Interviewer: The target is a bacterial PilT domain-containing protein: MELTQPLILLDTNIVLYFLGGRLANPLASGQYLVSVITEIELLSYPNLRPDEETQIIDFLNKISVVSIDSDIKKLTISLRKQYKLRLPDAIIAATAQSLNATLLTNDVRLTNLTEINIQTVQLK

The starting minibinder is: QEKGLVFPLPQEILASALAIMIIVDRGDASPDGPLFEEAVRAFYELARKSSDKELVKRFIDRVLDHLDEKGRKRFLEILEEAEAEQ

Folding the sequences together gives this model.
Amino acid sequence: MELTQPLILLDTNIVLYFLGGRLANPLASGQYLVSVITEIELLSYPNLRPDEETQIIDFLNKISVVSIDSDIKKLTISLRKQYKLRLPDAIIAATAQSLNATLLTNDVRLTNLTEINIQTVQLK
Amino acid sequence: QEKGLVFPLPQEILASALAIMIIVDRGDASPDGPLFEEAVRAFYELARKSSDKELVKRFIDRVLDHLDEKGRKRFLEILEEAEAEQ
């Protein structure tokens, strides 16, 4: 029954581990999302060739890219104050919190957040 | 889309090179630290198995161009160490 699939938000490093074949286990079944911050980070390297950019865009087209709305903005401010997070990390965590999504990340700075369901991945 | 386990896809090599650069850019890793070494070794494993050695060369050059002098020295040291372990 696919109608109740969990929402899973990937941080930028997890996307790169997935695309690079570094995950020890396949990603679980679910609806996958990234923040617009992750899209920006992936596409902003100045020397991407057109074919490389297309590969990233093709991946992003298979998942949902979540914009920063007013709710995410408010949650970002709160998380930065409480946990001293860097801005990109706070936006990603706030996006997961706003959507009640599980955040996939190996970042130890994020694993102590109590507001978000966080899972780590095993690497090869 | 390639299937099987014979050779890494070009997108895997791209992603591994980006992973090195992004952890440095975000301040997540010092070139002396274990995260940087892990990322470089992951890149090496894909590069070693690639049949497209010109592509590998371009990504090595791209990573080197991105890093400062300390990072470049450490990147090359790790690649040499990984090669010697083969």

Designer: Every structure and outcome here reflects how a prediction model sees the interface, and none comes from an experiment.

Interviewer: What does D to E at position 28 of the binder do?

Designer: Computed binding stays about level. This loop residue trades salt bridges with the target's R86 and R109 for a hydrogen bond to target N13, near the like-charged D107. Binder R26 gains hydrogen bonds, which may compensate. The start remains the working design.

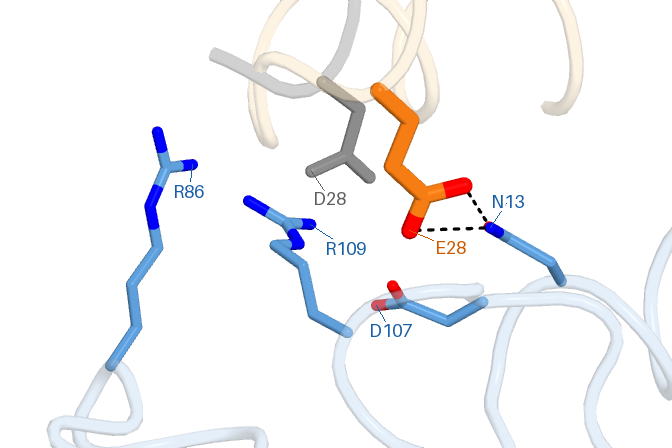
D to E at position 28, with the old side chain gray, the new one orange, and target N13, R86, D107 and R109 blue. Dashes in these pictures mark polar contacts in a single prediction; the description keeps to bonds found in a majority of the models.

Interviewer: And R to M at position 26?

Designer: Computed binding goes down sharply. This first-helix arginine forms salt bridges with target E41 and D89, which neutral methionine cannot make. Their loss is a plausible cause, but the mutant cannot be placed reliably on the target.

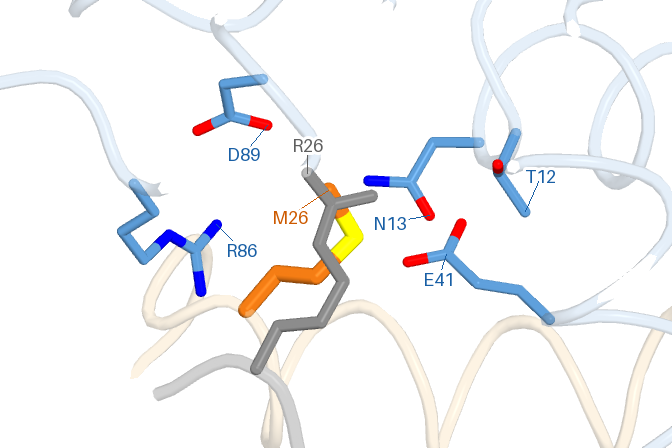
R to M at position 26, with target E41, R86 and D89.

Interviewer: What about M to S at position 21?

Designer: It underperforms in silico. Serine still touches target Y45 and adds a hydrogen bond to it, but its first-helix neighbors I22 and D25 lose theirs. Methionine's bulk may hold that tyrosine in a better arrangement.

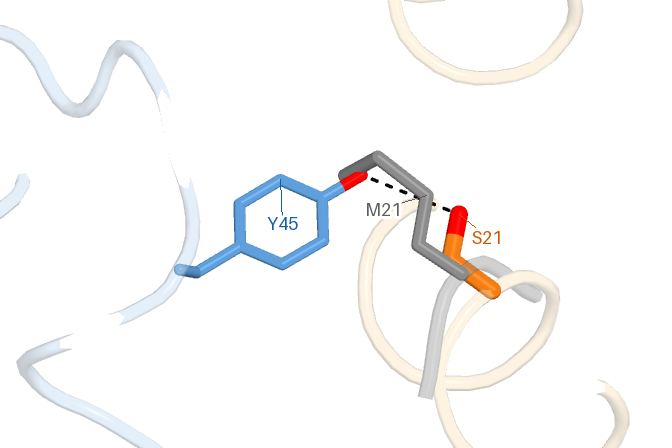
M to S at position 21, with target Y45.

Interviewer: How does A to Y at position 19 fare?

Designer: Computed binding goes up by a wide margin. Alanine, on the first helix, reaches only target L16. Tyrosine lies against target N13, L16 and Y17 and hydrogen-bonds to Y17. That broader fit appears to outweigh losses elsewhere, including binder R26's salt bridge to target D89. This mutant becomes the working design.

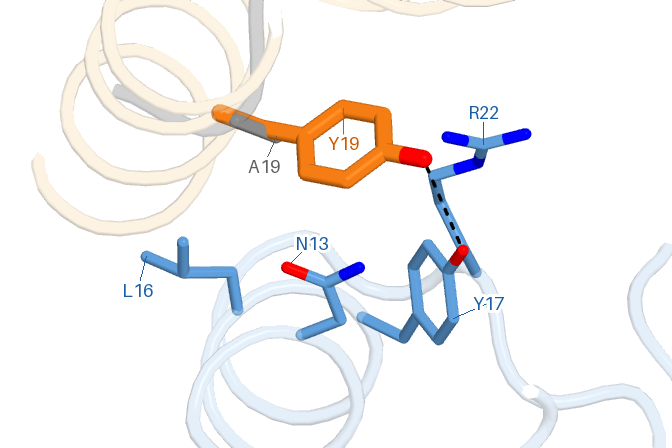
A to Y at position 19, with target N13, L16 and Y17.

Interviewer: What happens with R to S at position 62?

Designer: The mutant underperforms badly in silico. From the third helix, arginine rests against target N47 and pairs with target E52. Serine only grazes N47, and probably lacks both the reach and the charge this spot calls for.

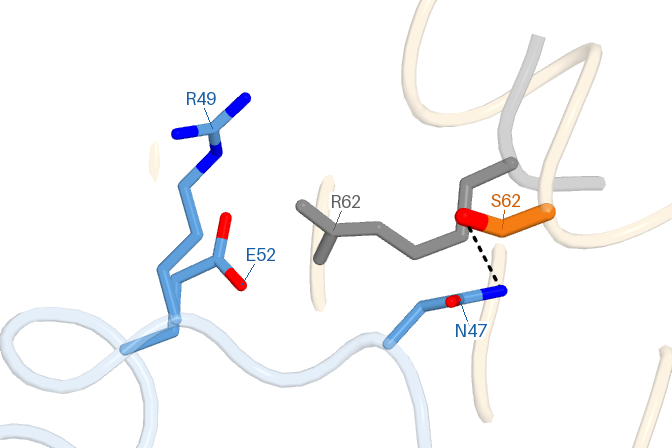
R to S at position 62, with target N47, R49 and E52.

Interviewer: And E to L at position 12?

Designer: Computed binding drops. Both side chains sit against target G20 from the first helix, so local contacts don't explain it. Farther away, binder D28 ends up near target D107, a possible source of repulsion.

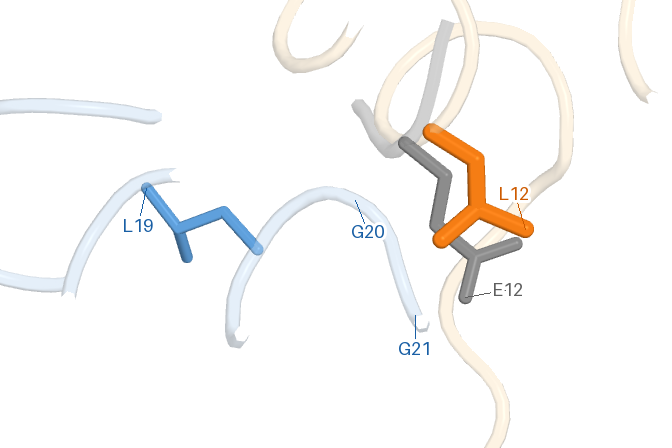
E to L at position 12, with target L19, G20 and G21.

Interviewer: What about R to H at position 62?

Designer: It underperforms the working design in silico, though less than serine does. Histidine stays against target N47 and hydrogen-bonds to its backbone, perhaps a partial compensation. Both replacements lose the salt bridge to target E52, which suggests the charge matters.

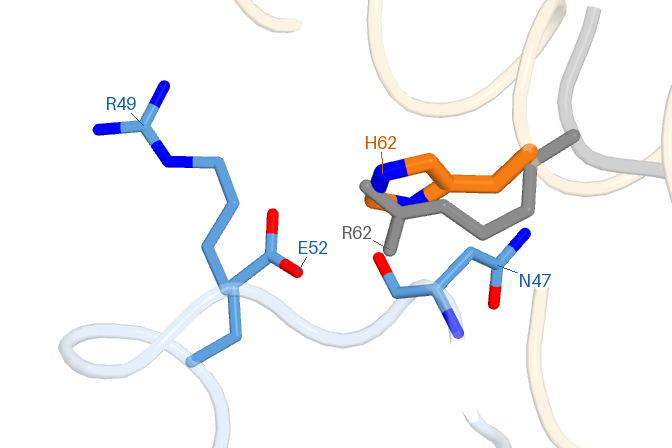
R to H at position 62, with target N47, R49 and E52.

Interviewer: What comes of I to R at position 22?

Designer: Computed binding goes up. Isoleucine leans on target Y45, whereas arginine extends from the first helix to touch target T12, hydrogen-bond to N13 and form a salt bridge with E41. A long, positive side chain seems to suit this polar, acidic patch. Binder R26 gives up target N13 and E41 and pairs with D89 again. The working design now carries Y19 and R22.

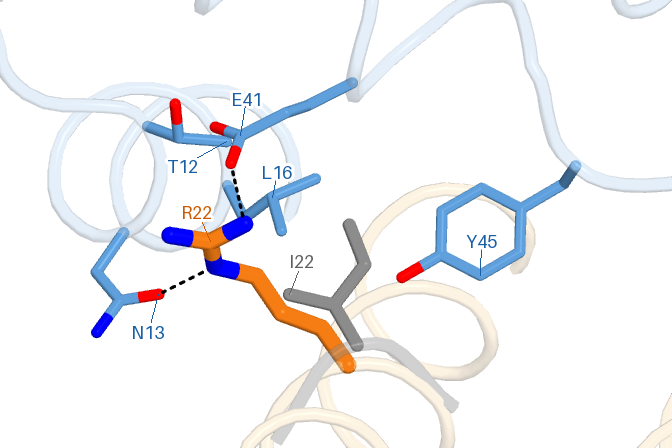
I to R at position 22, with target T12, N13, E41 and Y45.

Interviewer: And R to L at position 26?

Designer: Computed binding hardly moves. Leucine loses the salt bridge to target D89 and only brushes R86, but it also removes a positive charge near target R86 and R109. Unlike the methionine mutant, this one has binder R22 to engage target E41, which may make R26 dispensable. The working design keeps R26.

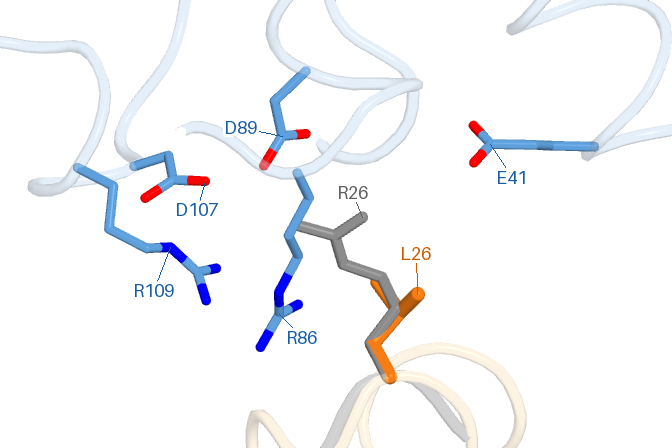
R to L at position 26, with target E41, R86, D89 and R109.

Interviewer: How about F to H at position 7?

Designer: The two perform alike in silico. Phenylalanine in this loop only skims target D51, and histidine makes no lasting contact, so there seems little to lose.

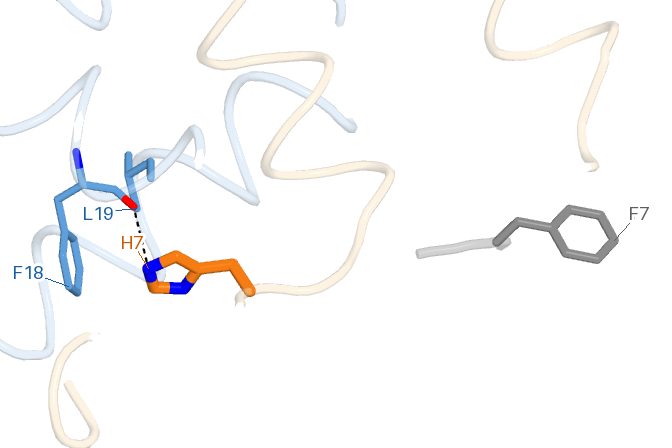
F to H at position 7, with the old binder overlaid on the new pose beside target F18 and L19.

Interviewer: What does S to D at position 30 do?

Designer: It leaves computed binding essentially unchanged. Neither residue in this loop holds a contact with the target, so the added charge presumably has no partner.

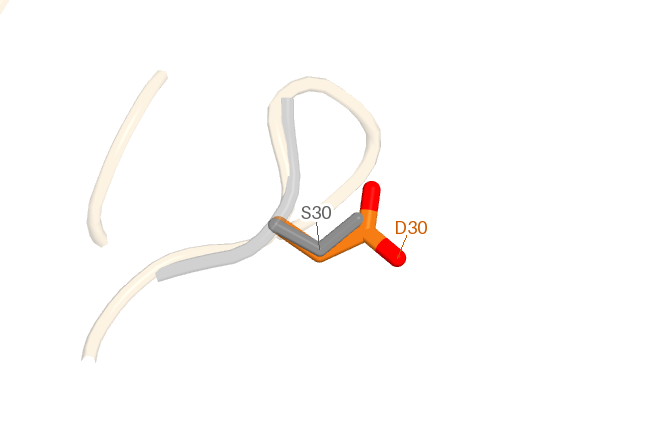
S to D at position 30, with no target residue near enough to show.

Interviewer: And A to I at position 15?

Designer: Computed binding goes down. Alanine touches target L19, and isoleucine adds L16 and G20. However, binder L18, R58 and F59 lose their packing against target L16, R49 and E52, respectively. The branched side chain may wedge the first helix out of its seat, so touching more locally need not help.

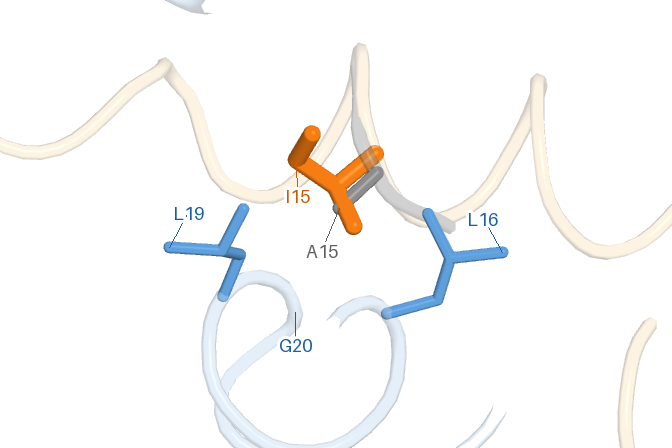
A to I at position 15, with target L16, L19 and G20.

Interviewer: What about R to W at position 58?

Designer: That mutant underperforms heavily in silico. Tryptophan keeps this third-helix position against target R49 and removes a pairing of like charges, which might be expected to help. Binder M21 does lose touch with target Y45, but the contacts don't fully explain so large a fall.

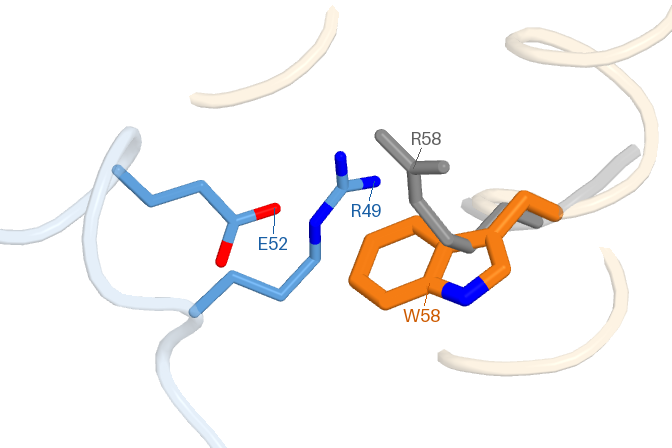
R to W at position 58, with target R49 and E52.

Interviewer: How does E to I at position 2 fare?

Designer: It outperforms the working design in silico. Glutamate, in the N-terminal loop, has no stable partner, while isoleucine nestles among target F18, L27, Y32, F59 and I63. That hydrophobic patch probably buries a nonpolar side chain more readily than a charged one. Binder L5 also meets target K62, and binder R26 gains a salt bridge to target D107. I2 joins Y19 and R22 in the working design.

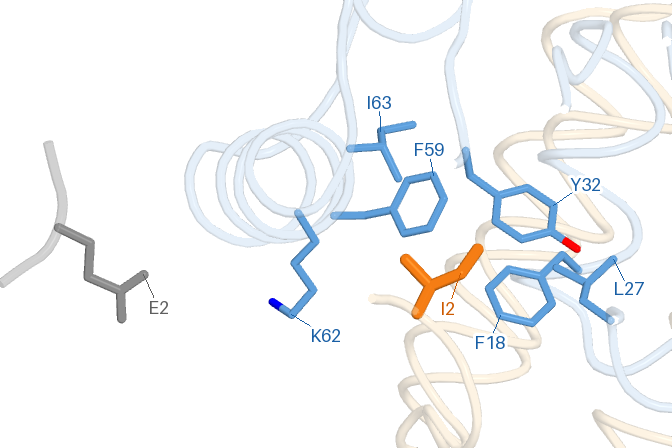
E to I at position 2, with the old binder overlaid on the new pose beside target F18, L27, Y32, F59 and I63.

Interviewer: And Q to L at position 11?

Designer: Computed binding holds steady. Either side chain on the first helix lies against target Q55, so glutamine's amide appears unnecessary there.

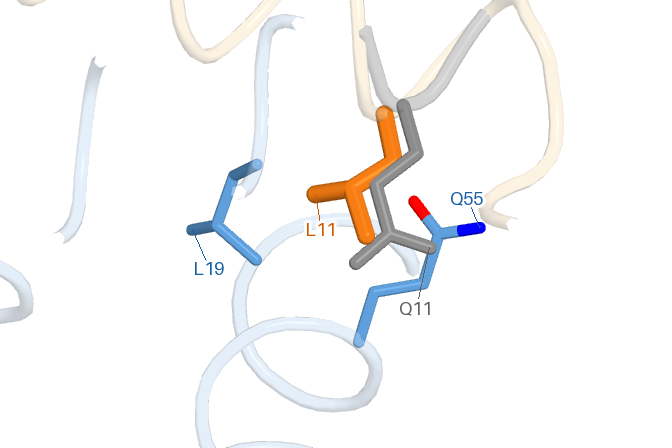
Q to L at position 11, with target L19 and Q55.

Interviewer: What happens with E to Q at position 12?

Designer: It roughly ties in silico, and the contact with target G20 persists. Since glutamine is tolerated and leucine underperforms, polarity may matter more here than charge.

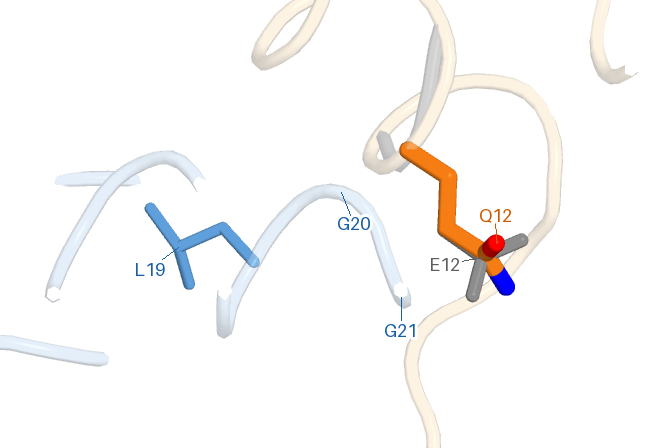
E to Q at position 12, with target L19, G20 and G21.

Interviewer: What about R to E at position 22?

Designer: Computed binding falls steeply. Arginine's contacts with target T12 and N13 disappear, and its salt bridge to E41 gives way to two neighboring negative charges. Glutamate touches target L16 and hydrogen-bonds to Y45, but binder L18 loses its own bond to that tyrosine. The charge reversal is the likely cause.

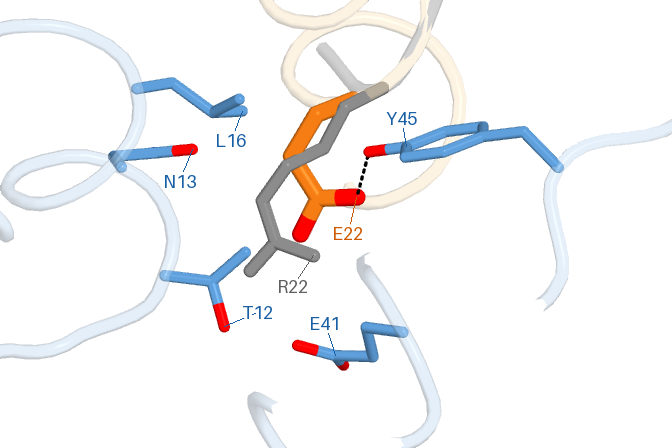
R to E at position 22, with target T12, N13, L16, E41 and Y45.

Interviewer: And L to K at position 46?

Designer: There is no real shift in computed binding. Leucine on the second helix scarcely reaches target G20, and lysine settles against G21. The position seems peripheral.

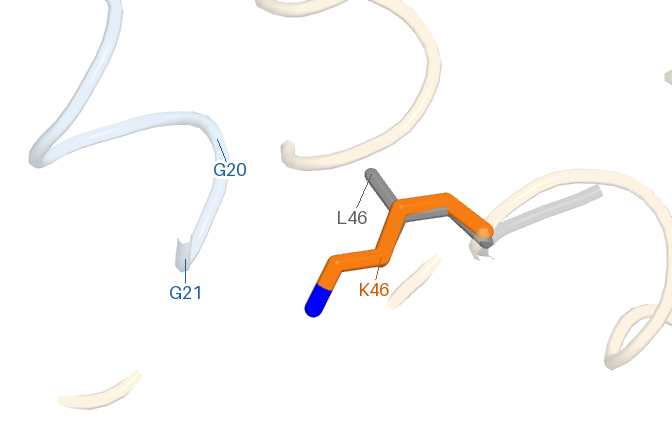
L to K at position 46, with target G20 and G21.

Interviewer: What does F to I at position 7 do?

Designer: The mutant about matches the working design in silico. With I2 present, binder F7 lies against target F18 and L19. Isoleucine keeps only L19, while binder F59 regains contact with target E52. As with histidine, the phenyl ring looks replaceable.

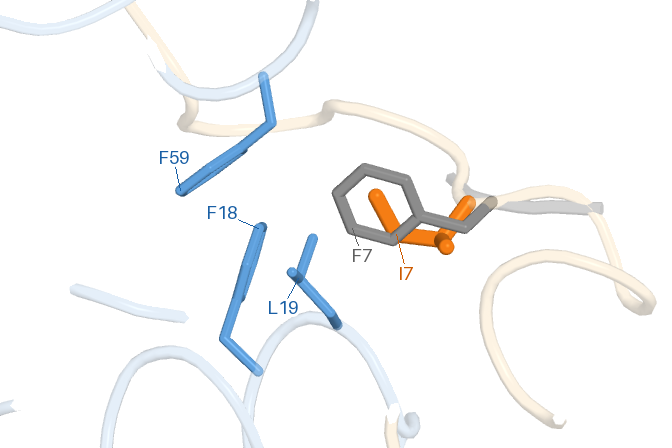
F to I at position 7, with target F18, L19 and F59.

Interviewer: Which design comes out best overall?

Designer: The one combining A to Y at position 19, I to R at position 22 and E to I at position 2. It far outperforms the start in silico, and its interface is predicted with confidence.

Its sequence is: QIKGLVFPLPQEILASALYIMRIVDRGDASPDGPLFEEAVRAFYELARKSSDKELVKRFIDRVLDHLDEKGRKRFLEILEEAEAEQ

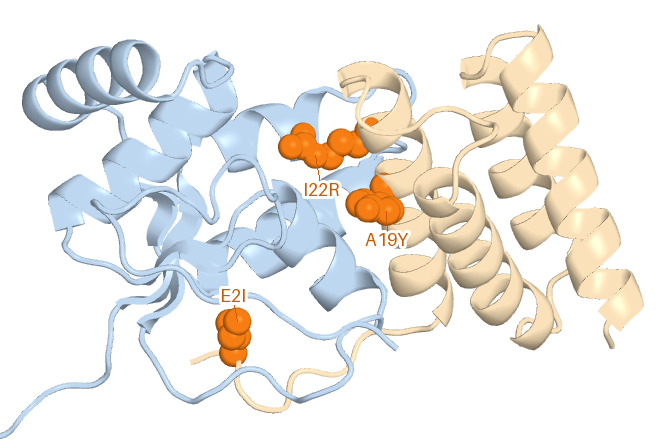
The final complex, with the target pale blue, the binder pale orange and the side chains that differ from the start as orange spheres.

Interviewer: So what does this target want from a binder?

Designer: The predictions favor a hydrophobic residue at binder position 2 for the patch around target F18 and Y32, and a tyrosine at 19 to cover target N13, L16 and Y17. They also favor long, positive side chains facing the target's acids, with arginine at 22 for E41 and at 62 for E52. Around those, the binder does best with small alanine at 15, methionine at 21, arginine at 58 and a polar residue at 12.

They argue against an acid at binder position 22, losing the charge at 62, and placing bulk at 15, serine at 21, leucine at 12 or tryptophan at 58. Replacing binder R26 looks risky unless another residue pairs with target E41. Binder positions 7, 11, 28, 30 and 46 accept the mutations tried with little change in computed binding.